The target was an isochorismatase-like domain-containing protein from Cyanobacteriota.

Target sequence: MLENRINRRAILHSGITLAGTLAAVQLGSGKKAQAHFTPSSQRKGILLAVDLQNGFLTTPECQAVVPKVVNYASQFHQVWATRFFNRNPNFSRQLNWNEMVSGQETELSTTLSPVVSKTFDKPSYSPVSRALLQVLRNDGITTVAVCGVDTDACVMATALGLFDAEFETFVVSDGCASSGGQEYHEAAIKILERNIGEQYVISFSELPAMQQ

Starting minibinder: MKKLLTPEELADKVASEILKKIAEGEATLDDLVKIFENVTVISKDGDEKRAFAESVVKKVAEKIELSEEEKEELEEDLFDLAIMYGPSKEDQQ

Structure prediction before any mutation:
Amino acid sequence: MLENRINRRAILHSGITLAGTLAAVQLGSGKKAQAHFTPSSQRKGILLAVDLQNGFLTTPECQAVVPKVVNYASQFHQVWATRFFNRNPNFSRQLNWNEMVSGQETELSTTLSPVVSKTFDKPSYSPVSRALLQVLRNDGITTVAVCGVDTDACVMATALGLFDAEFETFVVSDGCASSGGQEYHEAAIKILERNIGEQYVISFSELPAMQQ
Amino acid sequence: MKKLLTPEELADKVASEILKKIAEGEATLDDLVKIFENVTVISKDGDEKRAFAESVVKKVAEKIELSEEEKEELEEDLFDLAIMYGPSKEDQQ
Repeated sequence: MLENRINRRAILHSGITLAGTLAAVQLGSGKKAQAHFTPSSQRKGILLAVDLQNGFLTTPECQAVVPKVVNYASQFHQVWATRFFNRNPNFSRQLNWNEMVSGQETELSTTLSPVVSKTFDKPSYSPVSRALLQVLRNDGITTVAVCGVDTDACVMATALGLFDAEFETFVVSDGCASSGGQEYHEAAIKILERNIGEQYVISFSELPAMQQ
Repeated sequence: MKKLLTPEELADKVASEILKKIAEGEATLDDLVKIFENVTVISKDGDEKRAFAESVVKKVAEKIELSEEEKEELEEDLFDLAIMYGPSKEDQQ
């Protein structure tokens, strides 16, 4: 009998430990607590632009995200993008929503695509899978700044998934928007601040250096 | 330089690379990622991408004994990679 060695030996859970070891929050001092960011000499940060696709860029707020991403792209090691393609039956079943299956609506904004180095498709809110995490590790990425749409949906799921995978995770507050409107965007920002730390939900200009 | 492969051609290629890595000691998710970084699955249909993943698992299982858990894990990783790297030819340039 041949011993089978094909299994889940990809070491997703071991390579992130260093990035997640130094978090401190002082009780009663909120934003005054010092964040223990990855040292700048060790940081390799990307911008992950979530679902900036034609079919989602239907409001002025969501549309305004694209030029901001382009404007700040050079401050990151690379800009990566996700594209949502509707394959999960719950969108039809639970939300009565059947858009984003294929075609022009699923394409990235043509304004965005020239600055994007890698694009990954996904069938659900979160792009975070063992395969995506392995791609991040192969490229030596320590830090992911998340932007895109919607703040309260795909952005939220992405950020929490990366947090759970022990990546240093930022949400770029002025690089996100919600098709549900400013109320949903602001609620999502508050929830993210609570769940990943206020110093990790900050503007493009406030981000620490993303590349050495 | 990326090569354009049909799902069947890619399934043969991926299965062959997995078996080669096992013969060299082990096959890892890193090995799978590297394969997909260099090719594109031509199908945009999610059902065809699932069938691709199932085909690879079947081809590997014909040569190597896999538990049901190992088959499921391999199938899911291959499906995720086929989704992630399945955009049009334009996305590769």

All structures and effects on binding were computed, not measured.

The first mutant changed I to L at position 42, a binder loop site with no lasting target contact. It came out behind in the prediction and was dropped. Leucine made no steady contact either, although the binder shifted on the target. The contacts did not explain the loss.

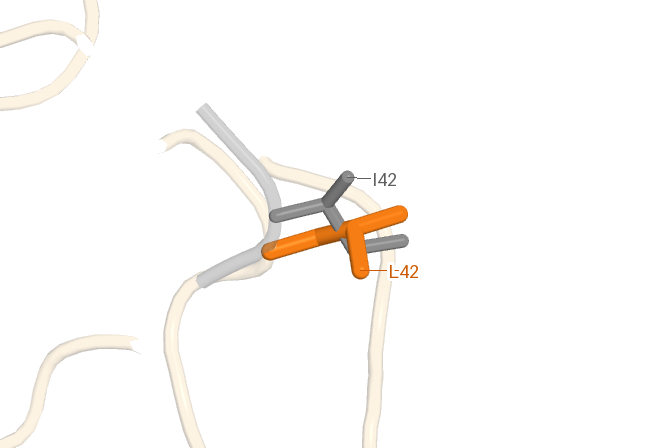
I to L at position 42, with the old side chain in gray and the new in orange; target residues, blue in close-ups, are too distant to appear. Each close-up shows one of several predicted models, with close polar atoms joined by dashes; only those that persist from model to model count as bonds in the text.

E to R at position 65 reversed the charge of another loop residue without a regular target partner. The modelled interaction got weaker. Arginine found no partner of its own, and the pose moved. Repulsion from the target's arginine-rich N-terminal segment may have contributed.

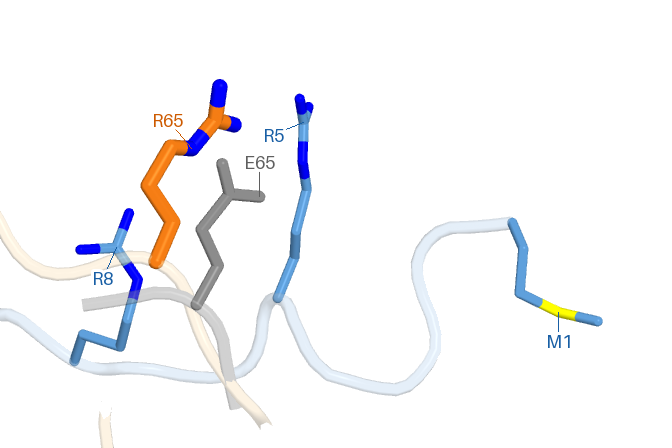
E to R at position 65, with target M1, R5 and R8.

In the binder's fourth helix, Y85 rested against target F120. Substituting Y to W at position 85 was predicted to weaken binding greatly. The mutant could not be placed reliably on the target, suggesting that the larger indole ring was a poor replacement for tyrosine's phenol at this hydrophobic patch.

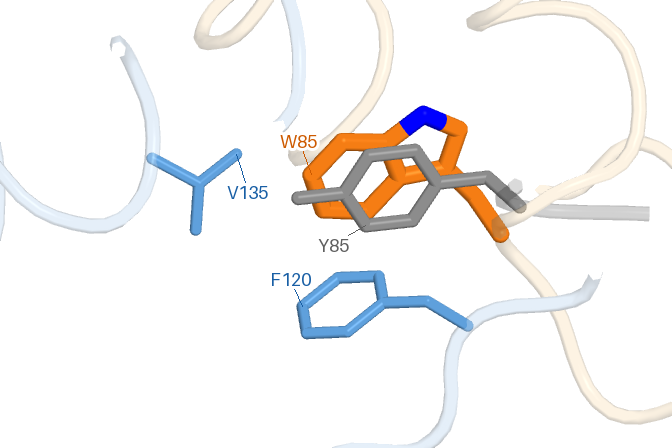
Y to W at position 85, with target F120 and V135.

E to F at position 26 replaced a loop glutamate that had no persistent contact with the target. Predicted binding was essentially unchanged, and the starting sequence remained the working design. In an altered pose, phenylalanine only grazed target R8, probably burying too little surface to matter.

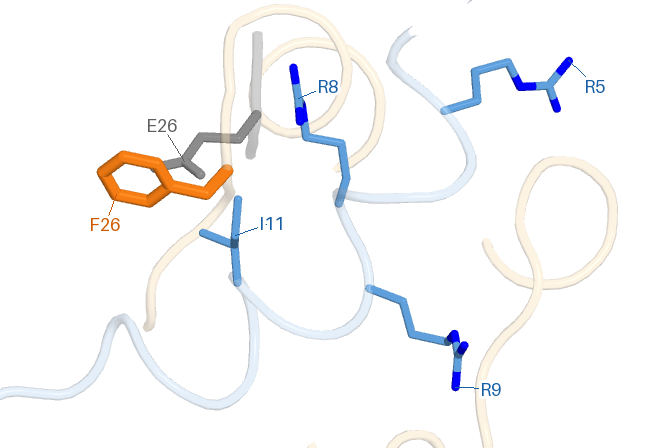
E to F at position 26, with target R5, R8, R9 and I11.

The same exchange in the fourth helix, E to F at position 70, also involved a residue with no steady target partner. The result was a large predicted loss. No dependable complex emerged, leaving the cause uncertain, though an aromatic ring may have been ill suited to a site that had held a water-loving carboxylate.

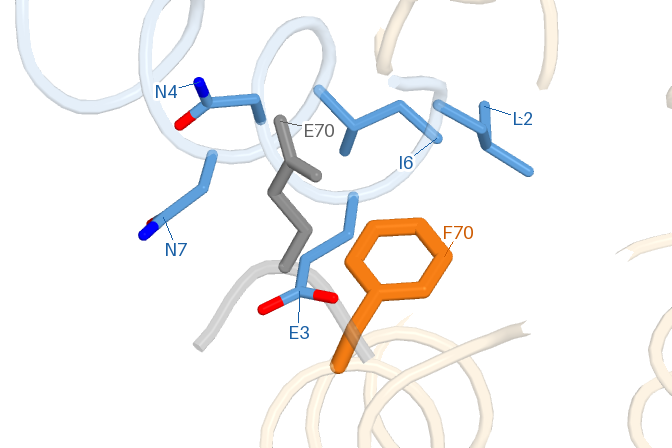
E to F at position 70, with target L2, E3, N4, I6 and N7.

One helical turn along, L to A at position 74 shortened a side chain that did not consistently touch the target. This mutant fell far behind in the prediction and had no well-defined binding mode. Leucine may have supported the packing of the binder's own helices in a way that a methyl group could not.

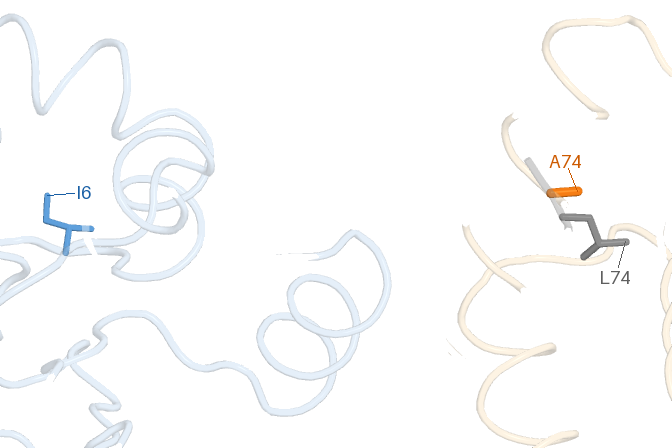
L to A at position 74, with target I6.

L29, in the binder's second helix, lay against target R130 and Q134. With L to Q at position 29, the modelled interaction became much weaker, and the binder's placement was uncertain. Arginine and glutamine have hydrocarbon stems beneath their polar tips, and leucine probably covered these better than an amide could.

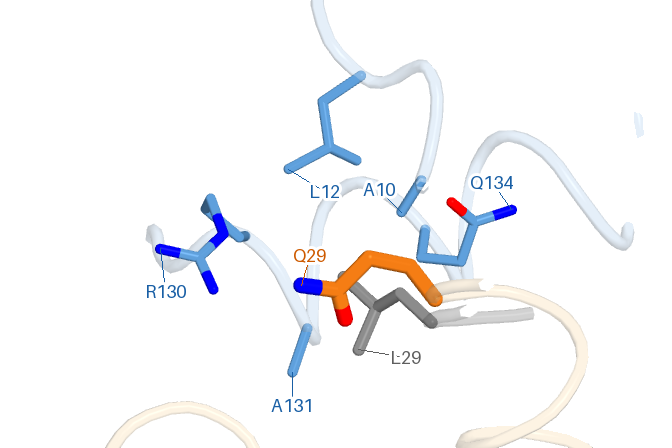
L to Q at position 29, with target A10, L12, R130, A131 and Q134.

G to Y at position 25 put a large ring on a loop residue that lacked stable target contacts. A steep predicted loss followed, with no trustworthy pose to inspect. Glycine permits backbone angles that other residues resist, so tyrosine may have distorted the turn between the first two helices.

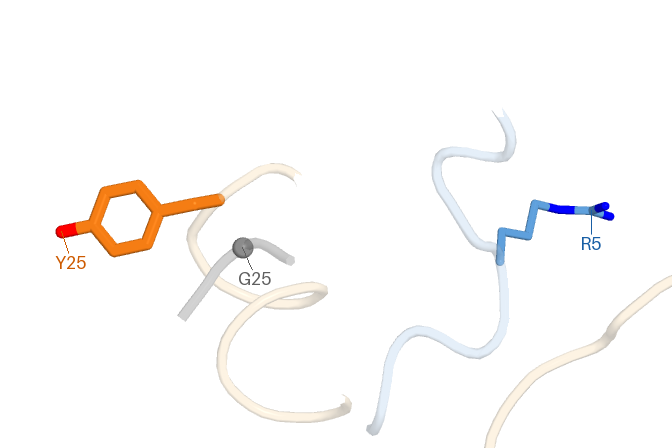
G to Y at position 25, with target R5.

M84, in the binder's fourth helix, nestled among target F120, A131 and L132, and its backbone hydrogen-bonded to that of target D121. Changing M to A at position 84 was predicted to weaken binding sharply. No convincing complex remained. Alanine could in principle make the same backbone bond, so the loss of hydrophobic filling was the likelier cause.

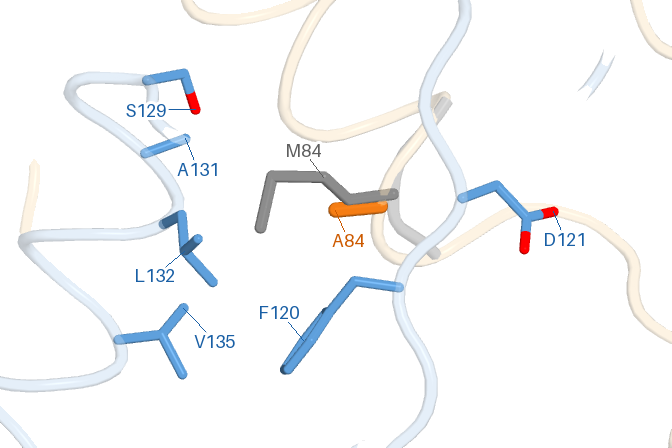
M to A at position 84, with target F120, D121, A131 and L132 among the residues drawn.

Still on the starting sequence, I to A at position 22 trimmed a first-helix residue with no sustained target contact. This brought a predicted gain, and the mutant became the working design. Alanine itself did not engage the target, but the pose shifted and binder A27 gained a backbone-to-backbone hydrogen bond with target I11. Removing bulk may have let the target's N-terminal segment approach the binder loop.

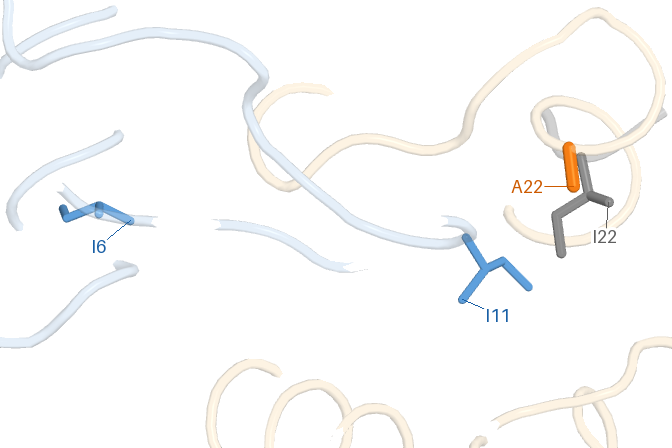
I to A at position 22, with target I6 and I11.

Y to F at position 85 removed the hydroxyl from the ring that met target F120. The mutant came out far behind the new working design in the prediction. Phenylalanine touched both F120 and V135 of the target, while binder D77 lost its packing against target R130. These contacts did not readily explain so large a loss. Taken with the tryptophan mutant, it suggested that tyrosine's combination of shape and hydroxyl mattered.

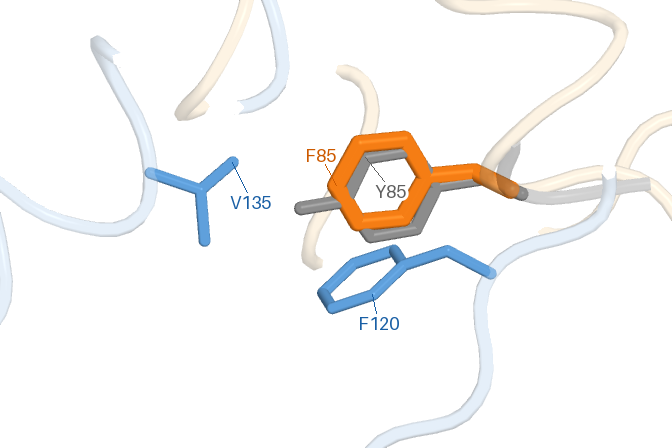
Y to F at position 85, with target F120 and V135.

M to F at position 84 placed an aromatic ring where methionine had contacted target F120, A131 and L132 and shared a backbone bond with D121. The modelled interaction weakened drastically, leaving no reliable pose. Since alanine had also fared badly, the site appeared to need methionine's reach together with its slender, flexible shape.

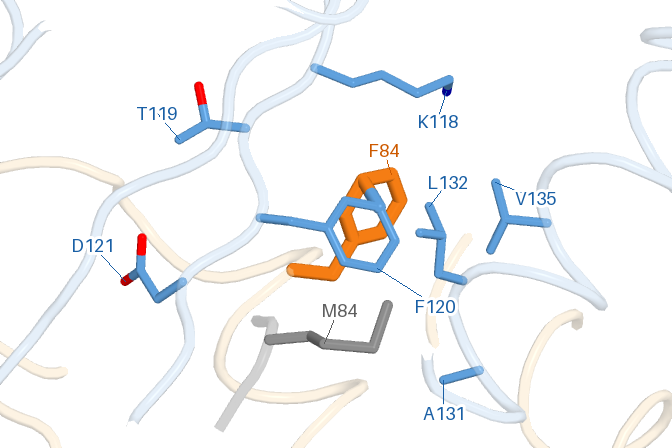
M to F at position 84, with target residues including F120, D121, A131 and L132.

L to Q at position 32 added polarity at a second-helix site that had no regular contact with the target. The predicted loss was large, and the mutant found no settled position. Leucine plausibly belonged to the binder's core, where a buried amide could disturb the helix that presented L29 and V33 to the target.

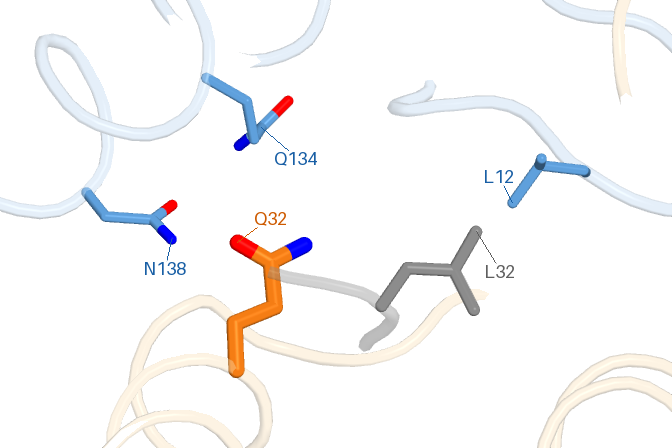
L to Q at position 32, with target L12, Q134 and N138.

Binder loop residue D45 only brushed target R87. D to G at position 45 left predicted binding about level and was not carried forward. Glycine made no steady contact and the pose moved, implying that the glancing encounter between opposite charges had contributed little.

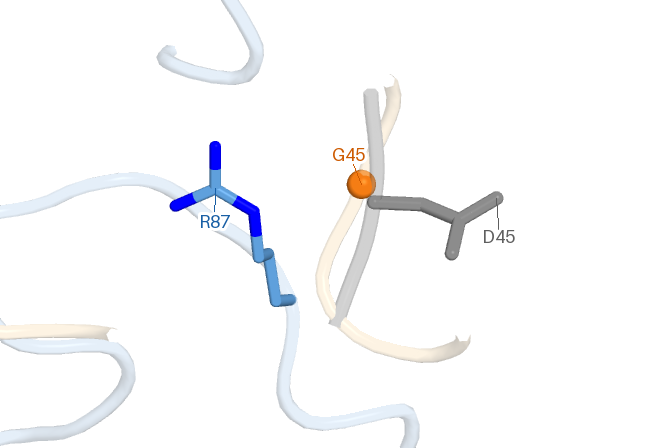
D to G at position 45, with target R87.

I to Q at position 83 altered a fourth-helix residue that leaned on target K122 in the working design. It was predicted to weaken binding severely. Glutamine lay against target D121 instead, and the repositioned binder lost both the A27 backbone bond to target I11 and the D77 packing against target R130. The branched, nonpolar isoleucine may have helped hold an orientation on which those distant contacts depended.

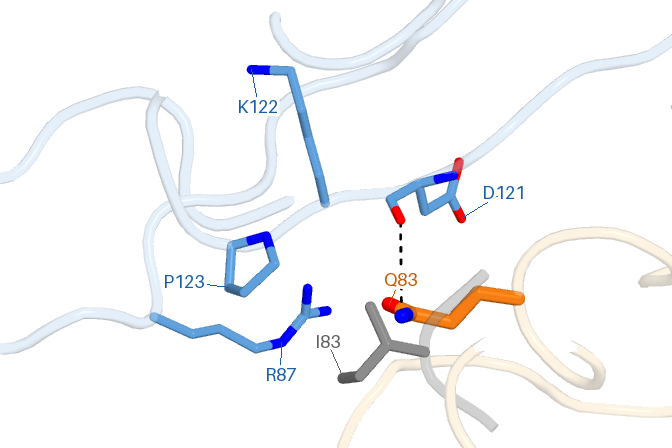
I to Q at position 83, with target R87, D121, K122 and P123.

D30, in the binder's second helix, formed a hydrogen bond with target N138. With D to S at position 30, the modelled interaction got stronger, and the substitution was kept. Serine retained a hydrogen bond to N138, added another involving the backbone, and fitted against target Q134. Elsewhere, binder E37 gained a salt bridge with target K118, while binder D77 gave up its packing against target R130. A small, neutral hydroxyl group probably allowed a closer fit to the amides on this target helix.

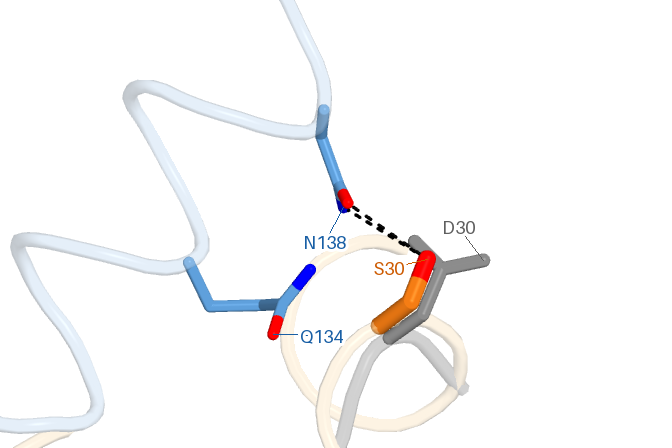
D to S at position 30, with target Q134 and N138.

The best design overall combined I to A at position 22 with D to S at position 30. It came out far ahead of the start in the prediction, with a confidently modelled interface.

Final sequence: MKKLLTPEELADKVASEILKKAAEGEATLSDLVKIFENVTVISKDGDEKRAFAESVVKKVAEKIELSEEEKEELEEDLFDLAIMYGPSKEDQQ

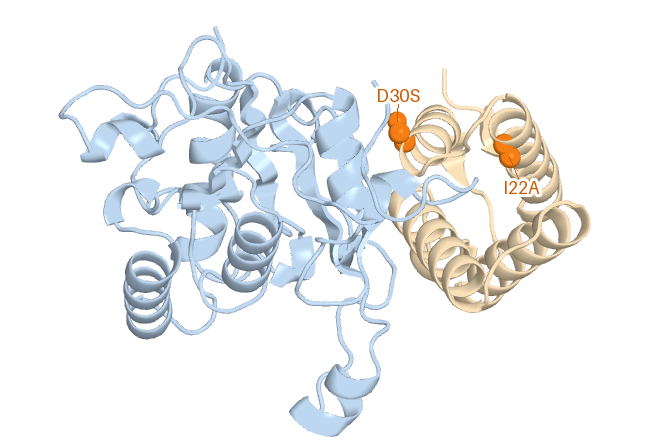
The whole final complex, with the target in pale blue, the binder in pale orange and the substituted side chains A22 and S30 as orange spheres.

The predictions favored a binder whose second and fourth helices covered target F120 and the target helix running from R130 to D139. The preferred side chains were a flexible methionine at position 84 against target F120, A131 and L132, a tyrosine at 85 against F120, and aliphatic residues at 29 and 83 against the stems of polar target side chains. At position 30, a small, neutral hydrogen-bonding residue suited target Q134 and N138.

Around this center, binder E37 paired with target K118, E73 and D77 with target R130, and E90 and D91 with target R87, although none of these salt bridges was tested directly. A small residue at position 22 was also favored, perhaps because it made room for target A10 to H13, a stretch that met binder E26 and A27 in the final model.

The predictions argued against resizing M84, exchanging Y85 for another aromatic residue, or putting glutamine at binder positions 29, 32 or 83. They also favored keeping binder G25, E70 and L74 and, less strongly, I42 and E65: a residue without a steady target contact was not necessarily free to change.